# Shaping a nanobody against a sucrose transporter subunit

The starting design is a nanobody (VHH) with no reliably predicted way of sitting on its target, the PTS sucrose transporter subunit IIABC from Mycoplasmatota. Every structure and binding outcome here is computed, and none comes from an experiment.

Target, possibly one domain of the protein: MKVLCLCGSGMGTSMIIKMKVSQALKELGINGSVEALGLGQGKSVANNYDVILCTQNFVSEVNTKAQVYGLKNIMNLDEIKAALNDAKEKGIN

Starting nanobody: QLQLVESGGGLVQAGGSMRLSCAASRNIEDYTVGWHRQAPGKQRELVAKINPFFIYLADSVKGRFTISRDNTKNTVYLQMNSLKVEDTAVYYCAATYSFSTPAYWGQGTQVTVSS

Folding the sequences together gives this model.
Amino acid sequence: MKVLCLCGSGMGTSMIIKMKVSQALKELGINGSVEALGLGQGKSVANNYDVILCTQNFVSEVNTKAQVYGLKNIMNLDEIKAALNDAKEKGIN
Amino acid sequence: QLQLVESGGGLVQAGGSMRLSCAASRNIEDYTVGWHRQAPGKQRELVAKINPFFIYLADSVKGRFTISRDNTKNTVYLQMNSLKVEDTAVYYCAATYSFSTPAYWGQGTQVTVSS
């Protein structure tokens, strides 16, 4: 499972977001990789990923065949785990 | 025990907008509420869902549809913009409390998009 996290402005919190998503993957037993990019750069490469995590207000801006989940707080572990588990239940690896 | 009533369907021209409502008979804040649609001769498909953790939109509707919730009215909305003829279907609201429990379903509302 290749996960892309979209940050609104390429914030200095991208390392924290990647750590949180990596923790969620580990706790769910999912083999995966994580990248965090700003919205503009991330949109241009979104098709290279299986799952996109972003804030809910950005979901409509991401046109991709990847599975896009809108979170209230992209650093919230419970929200991240719920989205990744939903993707796993759909058979995304 | 949980009743769901869809409303807001009807006839609309391509490129137009329409808002569907799913009103629940009691609080559904902790439920996963989804919109599904069934076009003639096709299987029912998930369009969007919302729960306390995330929103999800199907690829065919991303950028055109949004899903939202008003917990004070026990209502979930599907805002449909830039409608296409291929969006013509009966739209159903469904609510589930957990992944393993059967969903509660509404009776559906017809959306017809004319060219």
């Amino acid at each position: 499972m290749k996960v892309l996290c979209l940050c609104g402005s390429g914030m200095g919190t991208s390392m924290i977001i990647k750590m949180k998503v990596s923790q969620a993957l580990k706790e769910l037993g999912i083999n995966g990789s994580v990248e965090a990019l700003g919205l503009g750069q991330g949109k241009s490469v979104a098709n290279n990923y299986d799952v996109i995590l972003c804030t809910q207000n950005f979901v409509s801006e991401v046109n991709t065949k990847a599975q896009v989940y809108g979170l209230k707080n992209i650093m919230n572990l419970d929200e991240i785990k719920a989205a990744l588990n939903d993707a796993k239940e759909k058979g995304i690896n | 025990q949980l009743q769901l009533v869809e409303s807001g369907g009807g006839l609309v021209q391509a490129g137009g907008s329409m808002r569907l409502s799913c009103a629940a008979s009691r609080n559904i804040e902790d439920y996963t509420v989804g919109w599904h649609r069934q076009a003639p001769g096709k299987q029912r498909e998930l369009v969007a869902k919302i729960n306390p953790f995330f929103i999800y939109l199907a690829d065919s509707v991303k950028g055109r549809f949004t899903i939202s919730r008003d917990n004070t009215k026990n209502t979930v909305y599907l805002q449909m913009n830039s409608l296409k003829v291929e969006d013509t279907a009966v739209y159903y609201c469904a609510a589930t409390y957990s992944f393993s429990t059967p969903a509660y379903w509404g009776q559906g509302t017809q959306v017809t998009v004319s060219s």

Numbering runs sequentially along each chain and follows no antibody scheme. Each variant is made from the incumbent, the best design so far, and compared with it.

## 1. Binder positions 52 and 55

Q: Neither of these CDR2 positions has an established target partner. What happens with aspartate in place of Pro52 and threonine in place of Ile55?

A: The variant is predicted to bind worse. It still lacks a dependable pose, so contacts cannot explain the loss. The starting design stays.

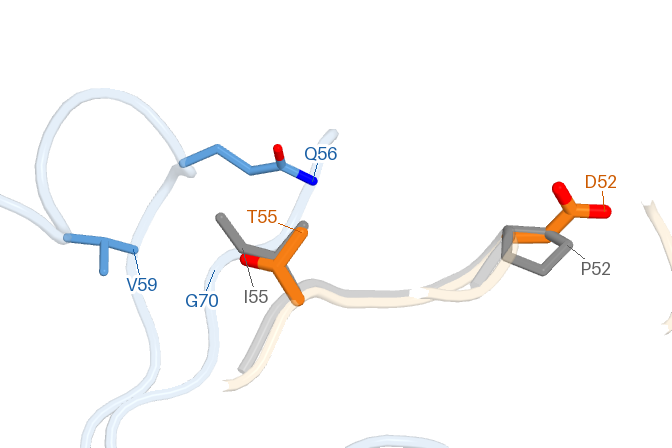
Threonine in place of Ile55 and aspartate in place of Pro52, with old side chains gray, new ones orange, and target Gln56, Val59 and Gly70 blue. The close-ups each come from a single predicted structure, whose polar contacts are dashed; the discussion ignores those that don't recur across predictions.

## 2. Binder positions 49 and 55

Q: Again with no contacts to go on, how does alanine in place of Lys49 fare alongside leucine in place of Ile55?

A: The pair is computed to be unfavorable and is dropped. The pose remains uncertain, and neither mutation can be singled out.

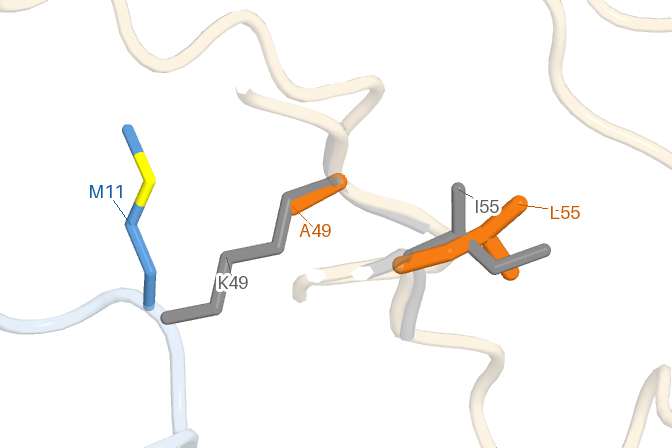
Leucine in place of Ile55 and alanine in place of Lys49, with target Met11 and the old binder overlaid on the new pose.

## 3. Binder position 56

Q: Tyr56, also in CDR2, has no settled partner either. What does leucine in place of Tyr56 do?

A: It brings a predicted gain and becomes the incumbent. The nanobody now adopts a credible pose, with Leu56 against Tyr69 on a target strand. A smaller, nonpolar side chain probably fits beside that ring more easily.

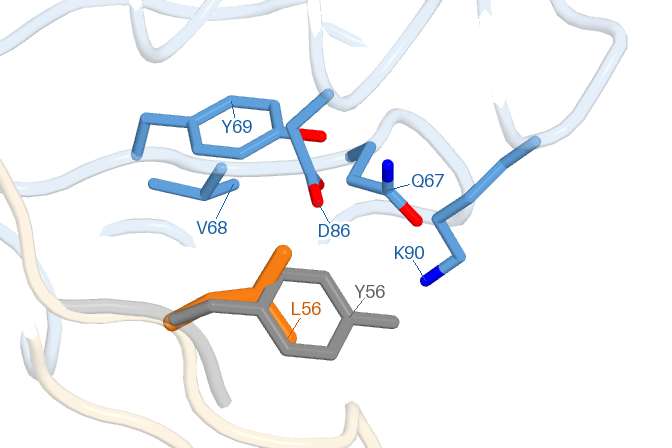
Leucine in place of Tyr56, with target Gln67, Val68, Tyr69, Asp86 and Lys90.

## 4. Binder positions 53 and 56

Q: Phe53 lies against Asp78, Glu79 and Ala82 on a target helix, while Leu56 meets target Tyr69. What about tyrosine in place of Phe53 and histidine in place of Leu56?

A: The result is a predicted loss, so neither is kept. Both residues retain the old contacts, and His56 adds hydrogen bonds to target Gln67, Lys90 and the Val68 backbone. Binder Lys62 gains one to the backbone of target Ala66, while binder Phe99 leaves target Asp86. The new hydrogen bonds may not repay the cost of stripping water from polar groups, though either mutation could be responsible.

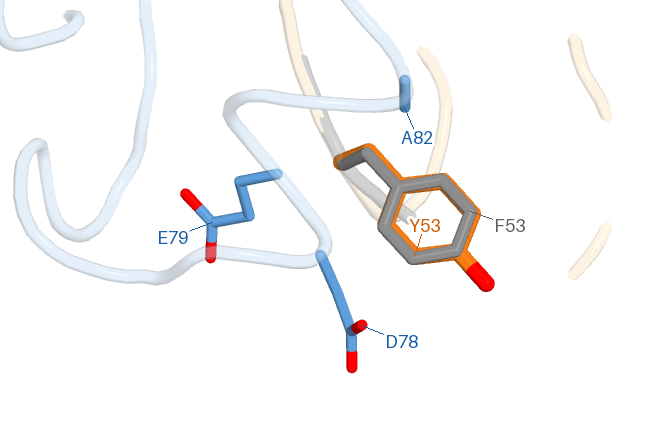
Tyrosine in place of Phe53, with target Asp78, Glu79 and Ala82.

## 5. Binder position 55

Q: Ile55 touches target Gln56, Val59 and Gly70, and shares a backbone-to-backbone hydrogen bond with that glycine. How does histidine in place of Ile55 fare?

A: It is predicted to bind far worse, and Ile55 stays. No reliable pose remains. A polar ring may fit poorly where an aliphatic side chain lets the two backbones meet.

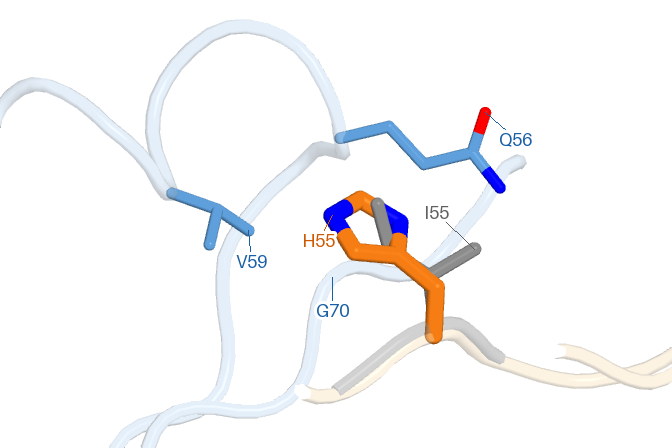
Histidine in place of Ile55, with target Gln56, Val59 and Gly70.

## 6. Binder positions 54 and 55

Q: Phe54 sits between the target's strand residue Tyr69 and its helix residues Ala82, Ala83 and Asp86, while Ile55 pairs with target Gly70. What follows from tryptophan in place of Phe54 and histidine in place of Ile55?

A: A large predicted loss follows, and the incumbent holds. The pose is uncertain, but His55 does that alone, so this says little about tryptophan.

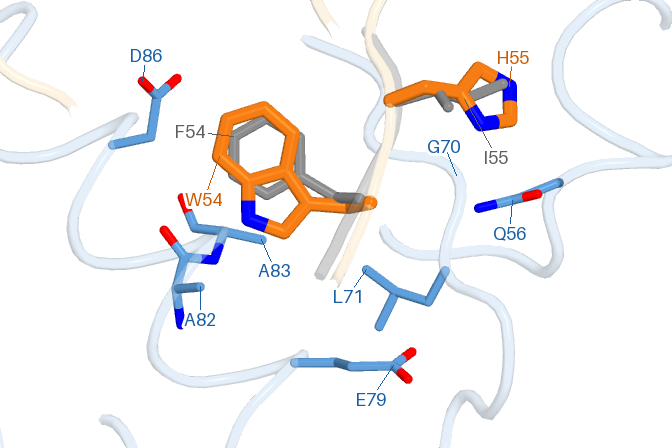
Tryptophan in place of Phe54 and histidine in place of Ile55, overlaid on the earlier pose, with target residues including Gln56, Gly70, Ala82 and Asp86.

## 7. Binder position 57

Q: Leu57 rests on Val59 in another target helix. What does isoleucine in place of Leu57 do?

A: Predicted binding is essentially unchanged, and Leu57 is retained. Ile57 meets the same valine, suggesting that this hydrophobic contact tolerates different branching.

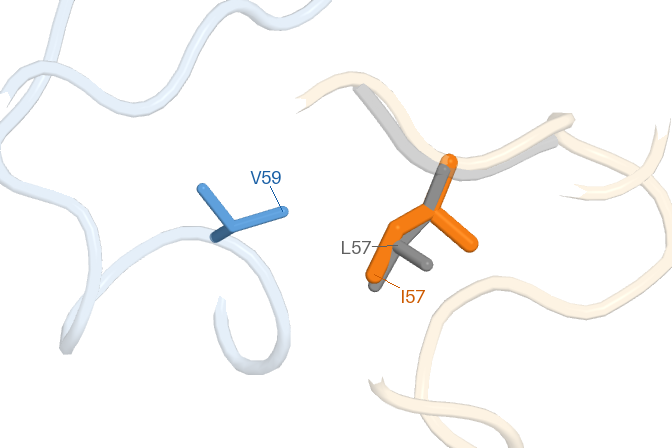
Isoleucine in place of Leu57, with target Val59.

## 8. Binder position 56

Q: Leu56 leans on target Tyr69. How does arginine in place of Leu56 compare?

A: It is computed to be strongly unfavorable and is discarded. The nanobody loses its defined placement. Like the original tyrosine, arginine may be too large and polar for this spot.

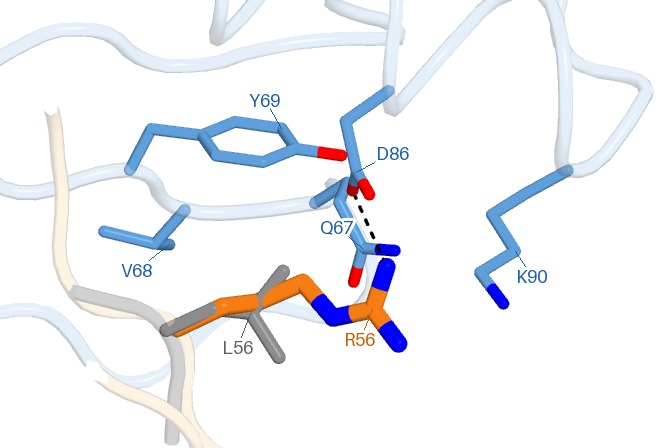
Arginine in place of Leu56, with target Gln67, Val68, Tyr69, Asp86 and Lys90.

## 9. Binder position 49

Q: Lys49 forms a salt bridge with target Asp86 but also lies near the positive charge of target Lys90. What happens with asparagine in place of Lys49?

A: The variant is predicted to bind much worse, so Lys49 stays. No trustworthy pose emerges. Short, neutral asparagine cannot form the salt bridge, whose attraction likely outweighs the nearby repulsion.

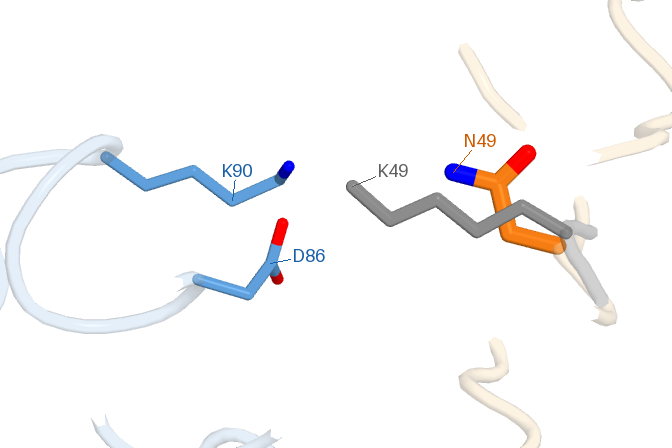
Asparagine in place of Lys49, with target Asp86 and Lys90.

## 10. Binder position 53

Q: Phe53 covers target Asp78, Glu79 and Ala82. What is the effect of isoleucine in place of Phe53?

A: The predicted loss is large, and the mutation is rejected. The pose becomes unclear. Hydrophobicity alone seems insufficient here, perhaps because a branched side chain cannot lie along the helix as a flat ring does.

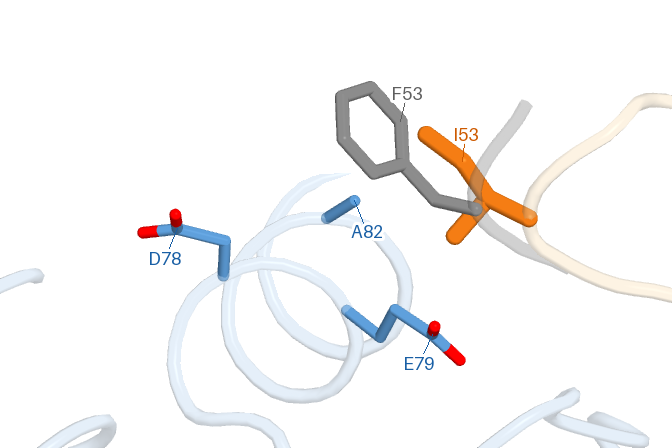
Isoleucine in place of Phe53, with target Asp78, Glu79 and Ala82.

## 11. Binder position 53

Q: Against that same patch of target helix, what about histidine in place of Phe53?

A: The mutation is computed to be roughly neutral, and Phe53 remains. His53 touches target Glu79 and Ala82, though no longer Asp78. Taken with the isoleucine result, this suggests that ring shape matters most.

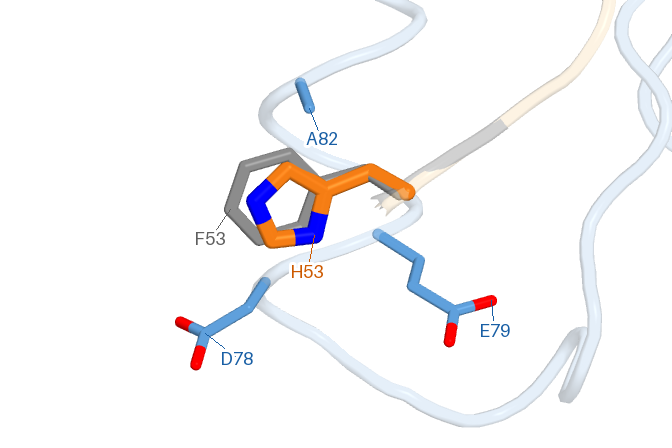
Histidine in place of Phe53, with target Asp78, Glu79 and Ala82.

## 12. Binder positions 53 and 99

Q: Further along the helix that Phe53 covers, Phe99 of CDR3 meets target Asn85, Asp86 and Glu89. What comes of aspartate in place of Phe53 and serine in place of Phe99?

A: This variant is predicted to bind far worse and is set aside. It has no settled pose. Removing both rings and bringing a negative charge to an acidic surface could each contribute.

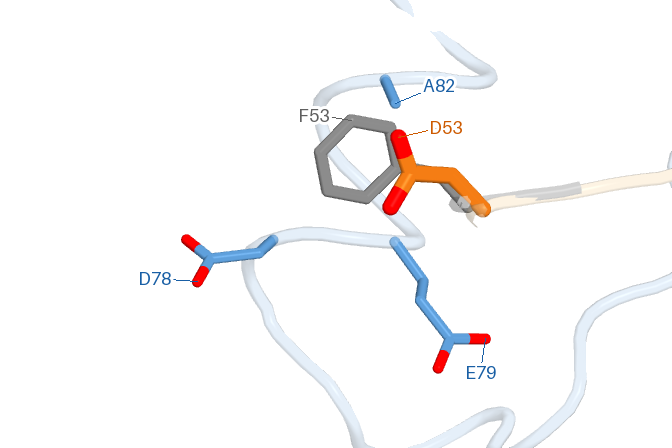
Aspartate in place of Phe53, with target Asp78, Glu79 and Ala82.

## 13. Binder positions 52 and 57

Q: The backbone of Pro52 hydrogen-bonds to target Lys72, and Leu57 touches target Val59. How do glutamate in place of Pro52 and tyrosine in place of Leu57 fare?

A: Together they are computed to be favorable, giving a new incumbent. Both contacts persist, while binder Lys62 moves against target Val59 and binder Ile55 loses touch with it. Glutamate may complement the positive Lys72, and tyrosine may cover the valine better, but their contributions cannot be separated.

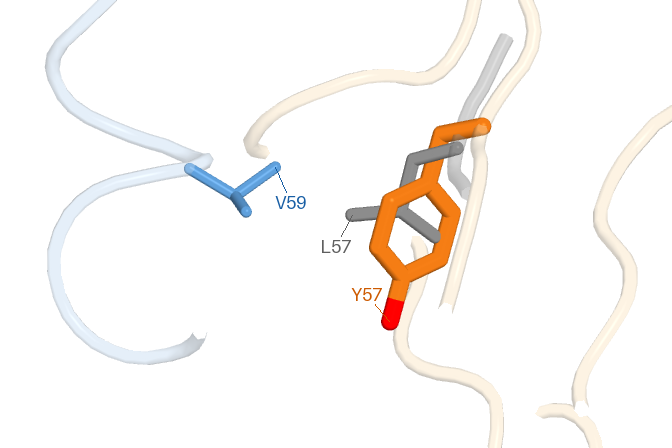
Tyrosine in place of Leu57, with target Val59.

## 14. Binder positions 49 and 54

Q: Lys49 pairs with target Asp86, and Phe54 nestles among target Tyr69, Ala82, Ala83 and Asp86. What about tyrosine in place of Lys49 and histidine in place of Phe54?

A: A large predicted loss leaves the incumbent standing. The binder can no longer be placed reliably. Losing the salt bridge could suffice, as the asparagine variant suggests, so histidine's share is unknown.

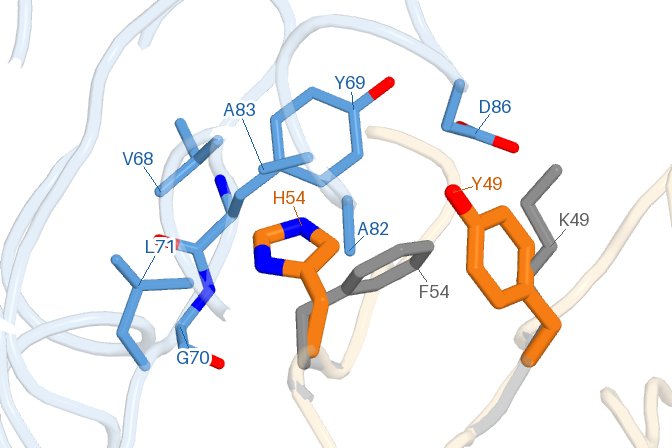
Histidine in place of Phe54 and tyrosine in place of Lys49, overlaid on the earlier pose, with target residues including Tyr69, Ala82, Ala83 and Asp86.

## 15. Binder positions 52 and 57

Q: Glu52 holds target Lys72 through its backbone, and Tyr57 lies on target Val59. What happens with leucine in place of Glu52 and arginine in place of Tyr57?

A: The pair is computed to be highly unfavorable and is not kept. No convincing pose survives. Arginine may suit the nonpolar valine poorly, or removing the acid near Lys72 may hurt.

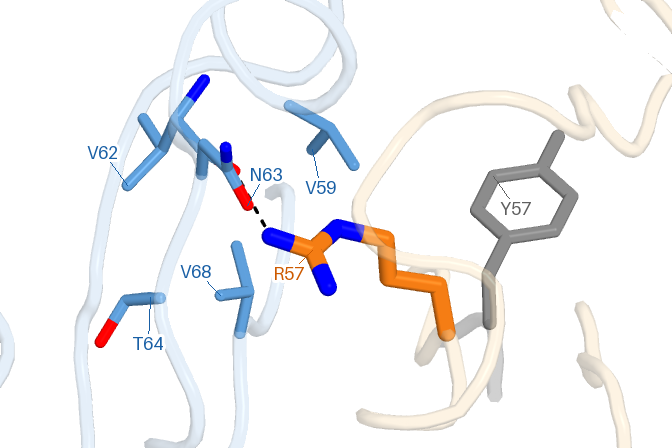
Arginine in place of Tyr57, with target Val59, Val62, Asn63, Thr64 and Val68.

## 16. Binder positions 54 and 56

Q: Phe54 spans the target's strand and helix, and Leu56 now touches target Gln67 and Tyr69. What results from tryptophan in place of Phe54 and glutamine in place of Leu56?

A: The variant is predicted to bind much worse, and both old residues stay. Its placement is unresolved. Tryptophan may crowd the groove, and glutamine may weaken nonpolar packing, but neither is tested alone.

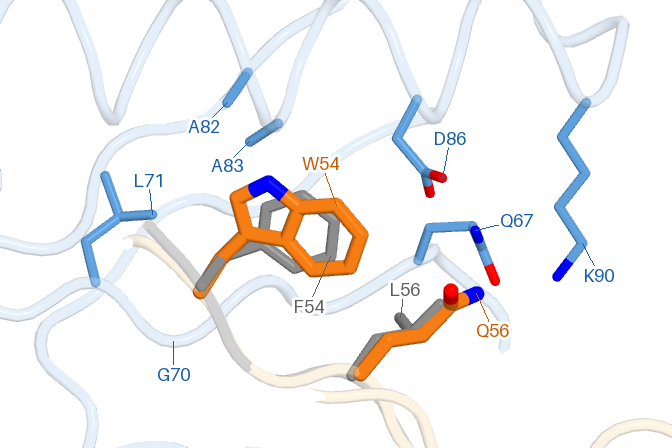
Tryptophan in place of Phe54 and glutamine in place of Leu56, overlaid on the earlier pose, with target residues including Gln67, Ala82, Asp86 and Lys90.

## 17. Binder position 57

Q: Tyr57 contacts target Val59. How does tryptophan in place of Tyr57 compare?

A: It gives a predicted loss, so tyrosine remains. Trp57 still reaches the valine, but binder Ile55 stops packing against target Gly70. The bulkier ring may nudge this stretch of CDR2 out of position.

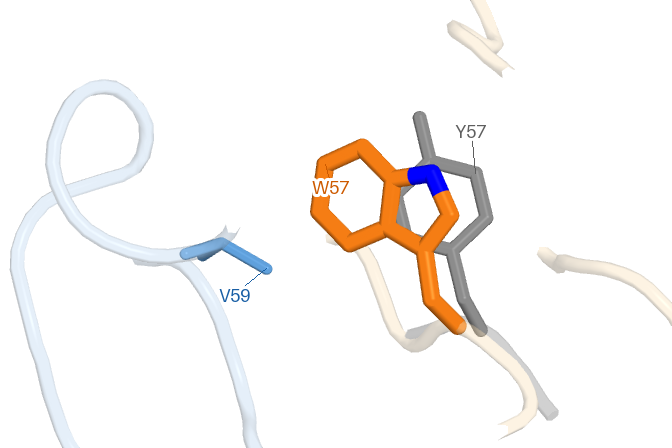
Tryptophan in place of Tyr57, with target Val59.

## 18. Binder positions 55 and 101

Q: Ile55 touches target Gln56 and Gly70, while Thr101 in CDR3 has no lasting target contact. What about leucine in place of Ile55 and glutamate in place of Thr101?

A: The variant is predicted to bind better and becomes the incumbent. Leu55 keeps the same partners and backbone hydrogen bond, and Glu101 makes no steady contact, so the contacts do not explain the gain. Leu55 also appears in the second variant's predicted loss, but there it accompanies removal of Lys49 in a different background.

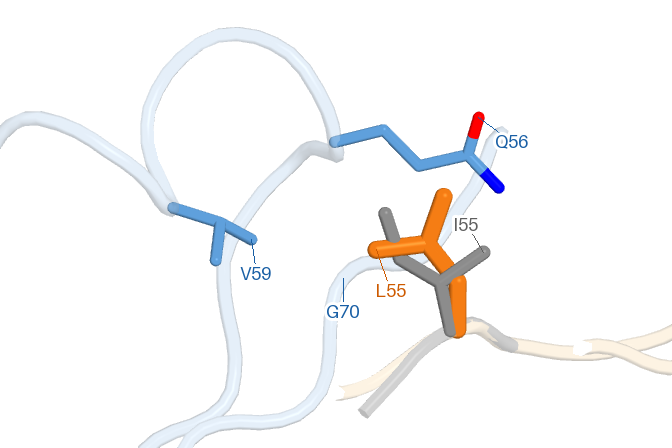
Leucine in place of Ile55, with target Gln56, Val59 and Gly70.

## The resulting design

The best design overall is variant 18, carrying Glu52, Leu55, Leu56, Tyr57 and Glu101. It is predicted to bind far better than the start, with moderate confidence in the modelled interface.

Final nanobody: QLQLVESGGGLVQAGGSMRLSCAASRNIEDYTVGWHRQAPGKQRELVAKINEFFLLYADSVKGRFTISRDNTKNTVYLQMNSLKVEDTAVYYCAATYSFSEPAYWGQGTQVTVSS

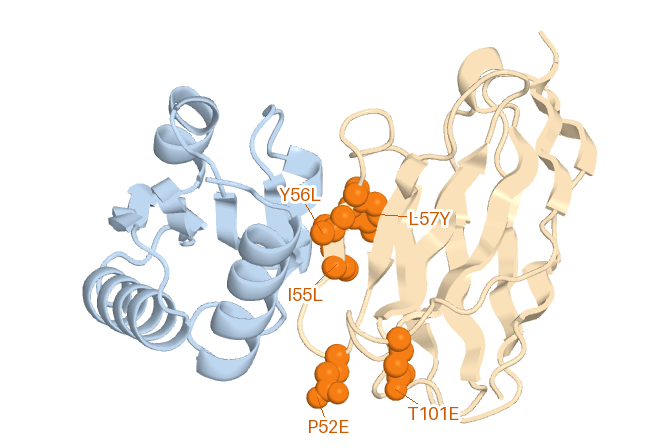
The whole final complex, with the target pale blue, the binder pale orange, and side chains that differ from the start as orange spheres.

## What this target wants from a binder

The predictions favor an interface carried mainly by CDR2. Along the target's acidic helix, they favor lysine at binder position 49 for a salt bridge to target Asp86, and a flat ring at 53, either phenylalanine or histidine. Binder Phe54 fills the space between that helix and target Tyr69, although its replacements are only tested in pairs. From CDR3, Phe99 adds a contact with target Glu89.

Along the target strand, the predictions favor aliphatic side chains: leucine or isoleucine at binder position 55, whose backbone bonds to target Gly70, and leucine at 56 against target Tyr69. Over target Val59, position 57 accepts leucine or isoleucine, and does best as tyrosine accompanied by binder Glu52. Framework Lys62 also meets that valine and hydrogen-bonds to the backbone of target Val62.

The predictions argue against removing the binder's charge at 49, losing the ring at 53, or placing histidine at 55, tyrosine or arginine at 56, or tryptophan at 57. On this surface, they favor preserving the salt bridge and well-fitted packing over simply adding hydrogen bonds.